# Changing a nanobody against a Fis family transcriptional regulator

The target is a Fis family transcriptional regulator.

Target sequence: MRKSDKKVENLIIGVLTEVCEDTLKDYDGFLWVTHTVKFTSFPQSLKIICVFETDQYRANFFKGEGHQHVSTVIQKAFNKVGVSLKSASKQISYDIKY

Starting nanobody (VHH), numbered sequentially along the chain: QVQLVESGGGLVQTGGSLRLSCAASGRTSRILTMGWFRQAPGKEREFVSSIILNGGRTFYANSVKGRFTISRDNAKNTVYLQMNSLKAEDTAVYYCAAHNGIALRGIDDDADYYWGQGTQVTVSS

Backbone model:
Amino acid sequence: MRKSDKKVENLIIGVLTEVCEDTLKDYDGFLWVTHTVKFTSFPQSLKIICVFETDQYRANFFKGEGHQHVSTVIQKAFNKVGVSLKSASKQISYDIKY
Amino acid sequence: QVQLVESGGGLVQTGGSLRLSCAASGRTSRILTMGWFRQAPGKEREFVSSIILNGGRTFYANSVKGRFTISRDNAKNTVYLQMNSLKAEDTAVYYCAAHNGIALRGIDDDADYYWGQGTQVTVSS
Repeated sequence: MRKSDKKVENLIIGVLTEVCEDTLKDYDGFLWVTHTVKFTSFPQSLKIICVFETDQYRANFFKGEGHQHVSTVIQKAFNKVGVSLKSASKQISYDIKY
Repeated sequence: QVQLVESGGGLVQTGGSLRLSCAASGRTSRILTMGWFRQAPGKEREFVSSIILNGGRTFYANSVKGRFTISRDNAKNTVYLQMNSLKAEDTAVYYCAAHNGIALRGIDDDADYYWGQGTQVTVSS
């Protein structure tokens, strides 16, 4: 991993930790967040995965407008560190634990 | 996949200190969170402290804030829990845990973490 890639990785984890502490942890059934990225095409390649305990918790999250809220929070958090996500809502997915 | 080995537990008097260690081995490159949980007799396992391995941001249960400090040695793939000003209510089996995601919850969901076998901490007056 190049030094510049490590800096990007640390930046991503820092933003997601802040979002998790400030917002995601308060959604019922939220368990963890992780990501994938191709550093050569960051930030467009960034995929953020929020994992819920059950499908019912995920369904309740969407019913309560959670996706719109979380997309906005993530976009703002990245903006604070100079990263503009053009399609934040398309870069976030929501899985269940199995 | 990932093996966690705790050490450093023992018997200590109230007000004393202990330092727990947890060495990780195996497929450790994907671990984002490591931490400590504890379980007293007859109680459910509870969150104690965690650290996000990239950048070292730390989190603590309210009952241990100011007394316990979590840290990491990247070269050794090891996390430590420095426990100071120990109280009788800190008596428990302490478990090291590791997770591939950013997980901040203090509730034990066994499927979410890799677990060590635990180390006993006993605080006597």

All structures and effects on binding described here are computed predictions, not laboratory measurements.

## Step 1

Q: The binder's F59, in CDR2, rests against target E21. What does F59->D do?

A: The calculation disfavors it, and the parent sequence stays. The variant cannot be placed reliably, perhaps because aspartate and E21 repel each other.

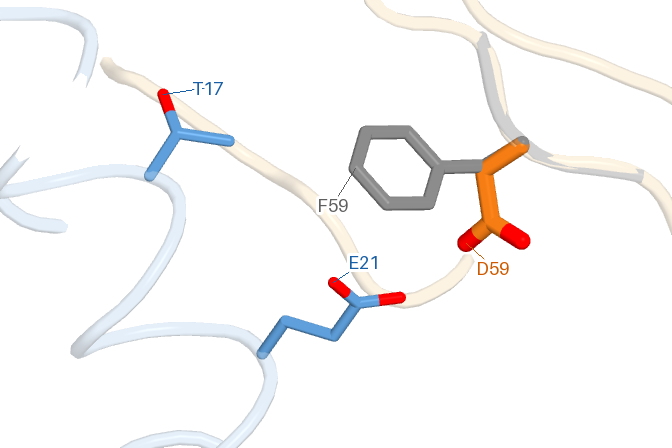
F59->D overlaid on the parent's pose near target T17 and E21, with the old side chain gray, the new one orange and target residues blue. In every panel, a dashed line is a polar contact in that particular model; the text counts only contacts that most of the models share.

## Step 2

Q: In CDR3, R105 grazes target K25, Y27, G29 and F30. How does R105->K fare?

A: The calculation is indifferent, so arginine stays. Lysine makes no lasting contact, suggesting those light touches contribute little.

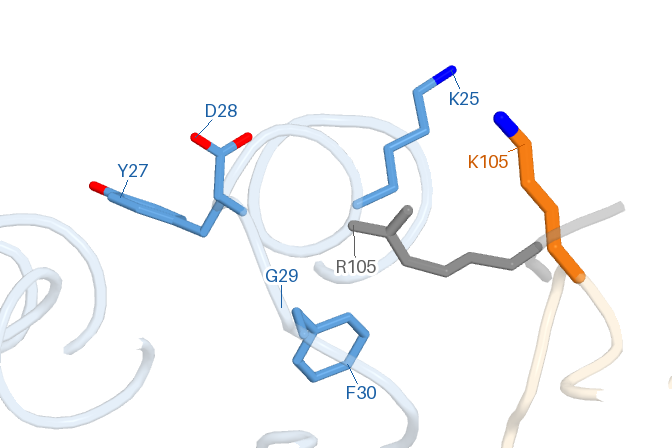
R105->K beside target K25, Y27, G29 and F30.

## Step 3

Q: A103, also in CDR3, brushes the target's strand residues L31 and W32. What about A103->D?

A: It is disfavored and dropped. Aspartate finds no steady partner, although binder N100 gains a backbone hydrogen bond to target T34. A charge probably suits these hydrophobic neighbors poorly.

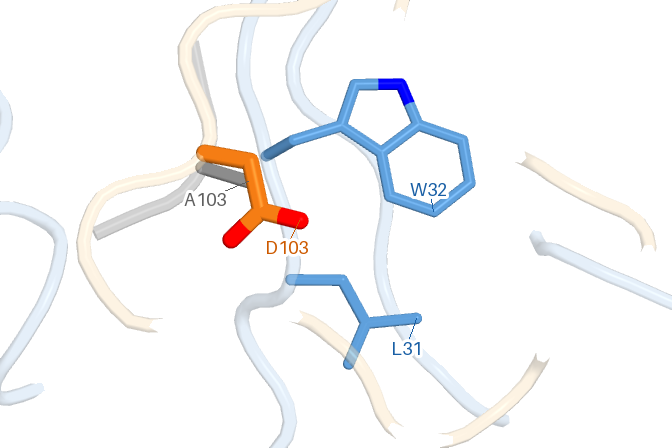
A103->D beside target L31 and W32.

## Step 4

Q: CDR3's I102 nestles among target I13, L16, T17, C20 and V33, and hydrogen-bonds to V33 backbone to backbone. What follows from I102->F?

A: The calculation strongly disfavors it, so isoleucine remains. No dependable binding pose emerges; the ring may be too bulky for this pocket between helix and strand.

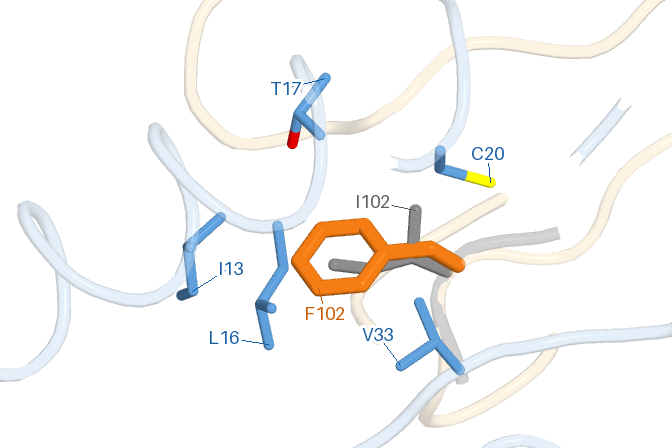
I102->F among target I13, L16, T17, C20 and V33.

## Step 5

Q: I102 fills that pocket, while CDR3's D112 lies against target W32. How does I102->V + D112->F compare?

A: The pair is disfavored and set aside. Its placement is uncertain. Valine may underfill the pocket, but neither change is tested alone.

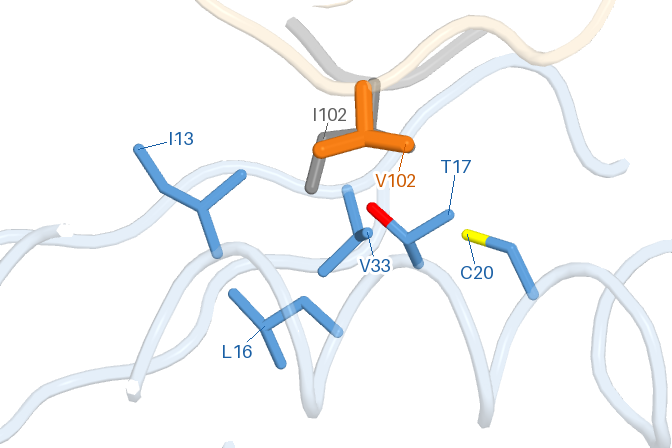
I102->V among target I13, L16, T17, C20 and V33.

## Step 6

Q: What does I102->M do in the same pocket?

A: Methionine is strongly disfavored and discarded. The prediction settles on no clear pose. Hydrophobicity alone seems insufficient, and isoleucine's compact, branched shape may matter.

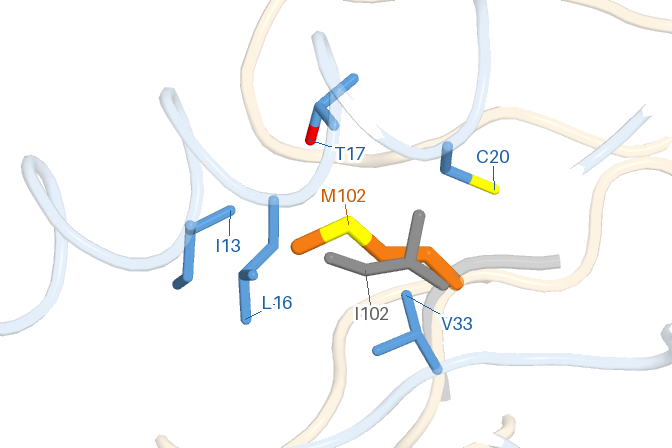
I102->M among target I13, L16, T17, C20 and V33.

## Step 7

Q: L104 in CDR3 leans on the target's helix at C20 and E21. What happens with L104->R?

A: The calculation disfavors it, leaving leucine in place. Arginine reaches target K25 and F30, with hydrogen bonds to the backbones of K25 and L31. Other contacts appear too, but binder I102 loses its packing against target I13 and V33, which may outweigh the gains.

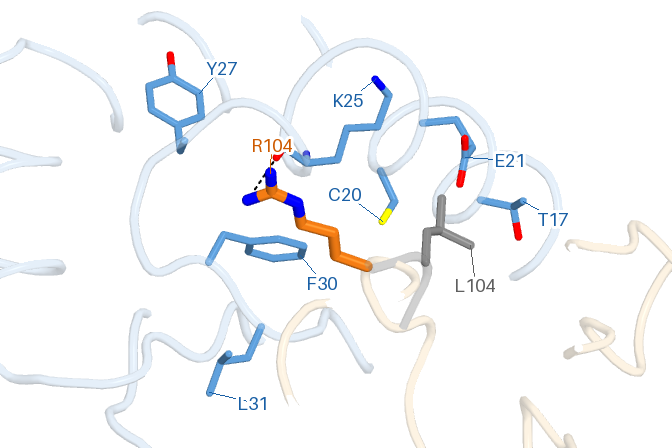
L104->R near target C20, E21, K25, F30 and L31.

## Step 8

Q: CDR2's N54 hydrogen-bonds to target N10 and touches I13, which also lines the pocket holding binder I102. What about N54->Y + I102->V?

A: This pair is strongly disfavored and not kept. No trustworthy pose is available to explain why, and either change could be responsible.

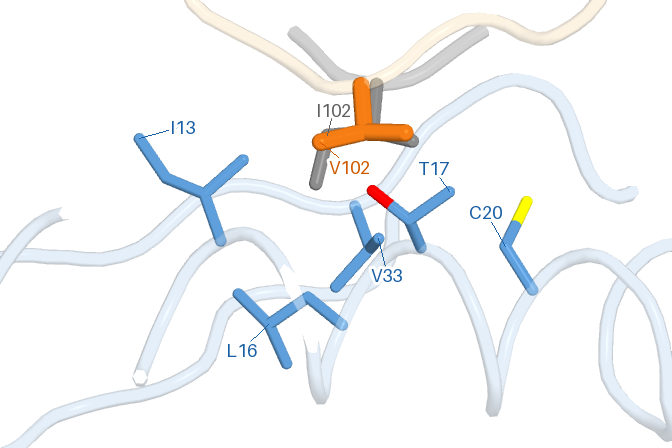
I102->V among target I13, L16, T17, C20 and V33.

## Step 9

Q: Binder A103 only skims target L31 and W32. How does A103->I fare?

A: It is favored by the calculation and enters the parent sequence. Isoleucine packs against W32. Binder N100 gains a backbone hydrogen bond to target T34, while binder F59 loses contact with target E21. The T34 bond also appears with the disfavored aspartate, so hydrophobic contact with the tryptophan is the likelier cause.

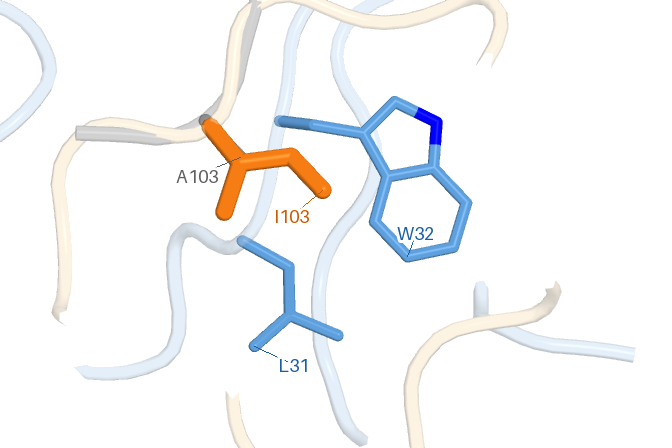
A103->I beside target L31 and W32.

## Step 10

Q: Binder N54 now hydrogen-bonds to the backbone of target N10 and touches I13; its CDR2 neighbor G55 has no stable contact. What does N54->A + G55->I do?

A: The calculation strongly favors the pair, and both are carried forward. A54 keeps the I13 contact, I55 covers target G14 and T17, and binder F59 returns to target E21. Since G14 lacks a side chain, it plausibly leaves room on the helix for isoleucine, though neither change can be credited alone.

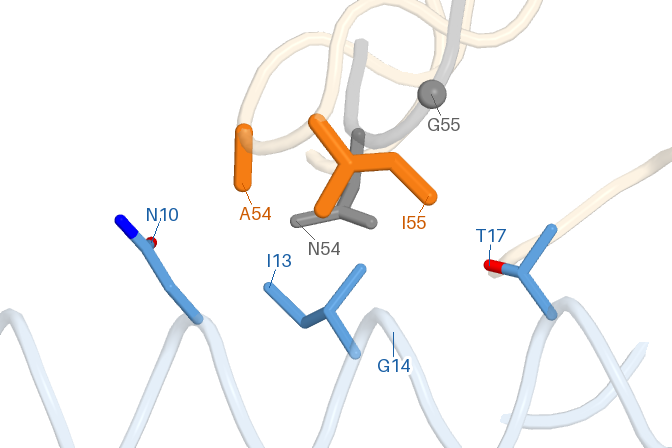
N54->A + G55->I along target N10, I13, G14 and T17.

## Step 11

Q: D108 in CDR3 has no regular partner on the target. What comes of D108->R?

A: It is neither favored nor disfavored, so aspartate stays. Arginine forms a salt bridge with target E53, but the cost of taking both charges from water may cancel the gain.

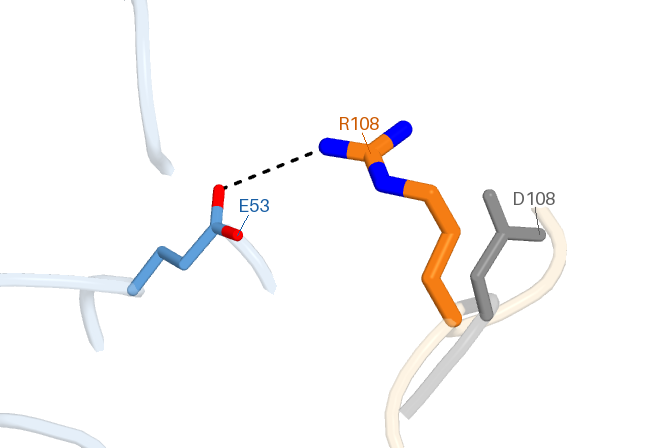
D108->R near target E53.

## Step 12

Q: Binder F59 meets target E21, while I102 contacts target I13, L16, T17 and V33. How does F59->L + I102->L compare?

A: The calculation disfavors the combination, and the parent sequence stands. L59 lets go of E21. L102 keeps the backbone bond to V33 but loses T17, which binder L104 picks up. A salt bridge from binder D109 to target K97 also disappears. Altered pocket fit may contribute, but the two changes are not separated.

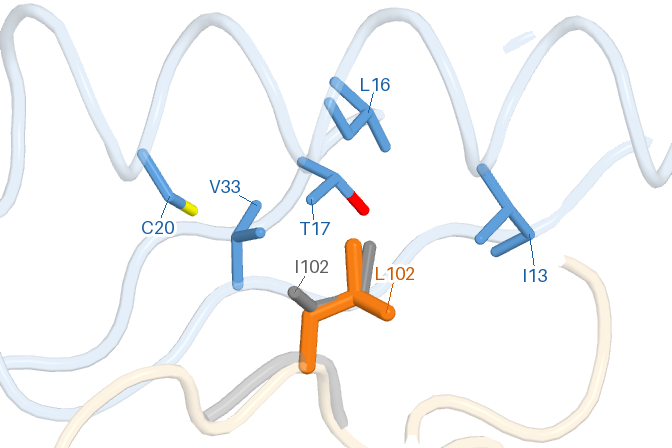
I102->L among target I13, L16, T17, C20 and V33.

## Step 13

Q: What if F59->Q replaces the ring lying on target E21?

A: The outcome is essentially unchanged, and phenylalanine is retained. Glutamine holds no steady contact, while binder A111 gains one with target Y98. The ring appears dispensable, which points to charge as aspartate's problem in step 1.

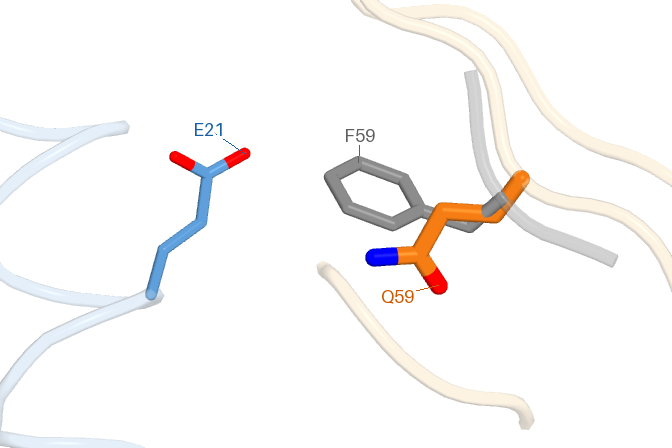
F59->Q near target E21.

## Step 14

Q: Binder L104 now touches target C20, E21 and K25. What does L104->V do?

A: Valine is favored and joins the parent sequence. It keeps C20 and E21, while binder R105 takes over the packing against K25. A compact side chain may let the loop settle better than leucine or the longer arginine does.

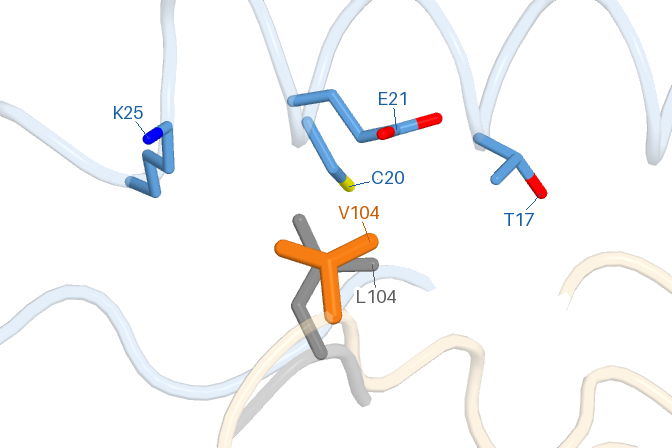
L104->V near target T17, C20, E21 and K25.

## Step 15

Q: L32 in CDR1 now makes only glancing contact with target I13. What about L32->K?

A: The calculation shows no preference, so leucine stays. Lysine lies against I13, its hydrocarbon stem probably standing in for leucine.

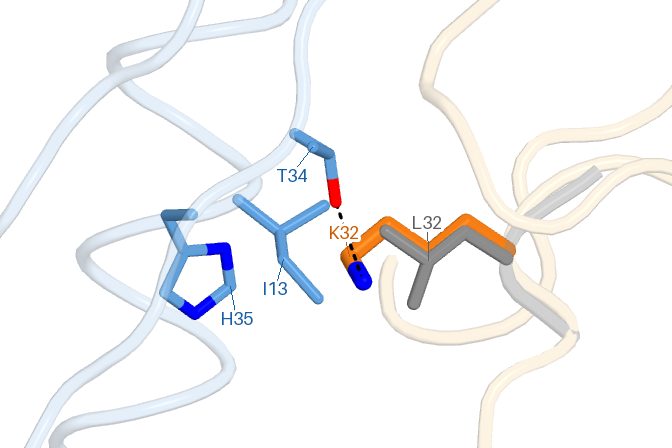
L32->K near target I13, T34 and H35.

## Step 16

Q: In CDR3, N100 lightly touches target T34, and D108 has no lasting contact. How does N100->D + D108->R fare?

A: It comes out about level and is not adopted. D100 still grazes T34, R108 finds no partner, and binder R105 loses its hydrogen bond to the backbone of target F30. These contacts seem to matter little.

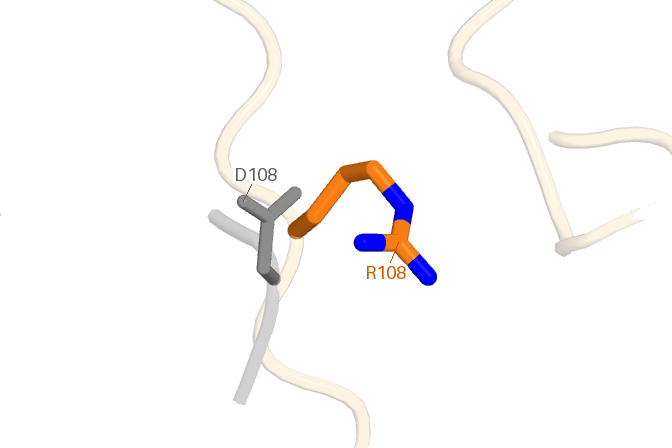
D108->R, with no target residue close enough to draw.

## Step 17

Q: With V104 in the parent sequence and D108 still unengaged, what does D108->R do alone?

A: Again the calculation leans neither way, and the change is left out. The salt bridge to target E53 reappears, apparently adding little.

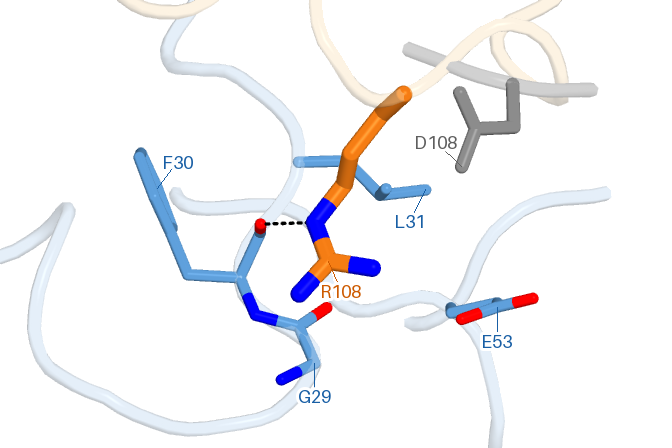
D108->R near target G29, F30, L31 and E53.

## What this target wants from a binder

The best design carries N54->A + G55->I + A103->I + L104->V. The calculation strongly favors it over the start and predicts its interface with confidence.

Final sequence: QVQLVESGGGLVQTGGSLRLSCAASGRTSRILTMGWFRQAPGKEREFVSSIILAIGRTFYANSVKGRFTISRDNAKNTVYLQMNSLKAEDTAVYYCAAHNGIIVRGIDDDADYYWGQGTQVTVSS

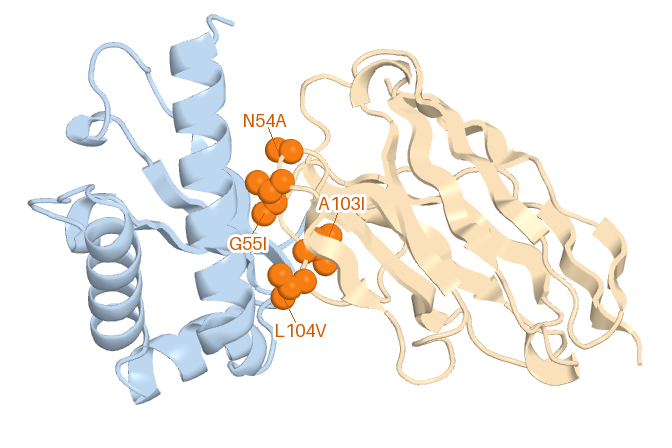
The final complex, with the target pale blue, the binder pale orange and side chains that differ from the start as orange spheres.

The predictions favor compact, branched hydrophobic side chains in CDR3. I102 sits against target I13, L16 and T17 and pairs its backbone with target V33; every variant replacing it is disfavored. Isoleucine at 103 joins binder H99 and D112 around target W32, and valine at 104 fits against target C20 and E21.

In CDR2, they favor alanine at 54 together with isoleucine at 55, covering the target's helix at I13, G14 and T17. Binder R57 forms a salt bridge with target E21 in both the starting and final designs, though no step tests it. Position 59 accepts phenylalanine or glutamine.

The predictions argue against phenylalanine or methionine at binder position 102, aspartate at 59 or 103, and arginine at 104. Changes involving charged residues at 32, 105 and 108 bring no predicted gain in binding, even when they add a salt bridge.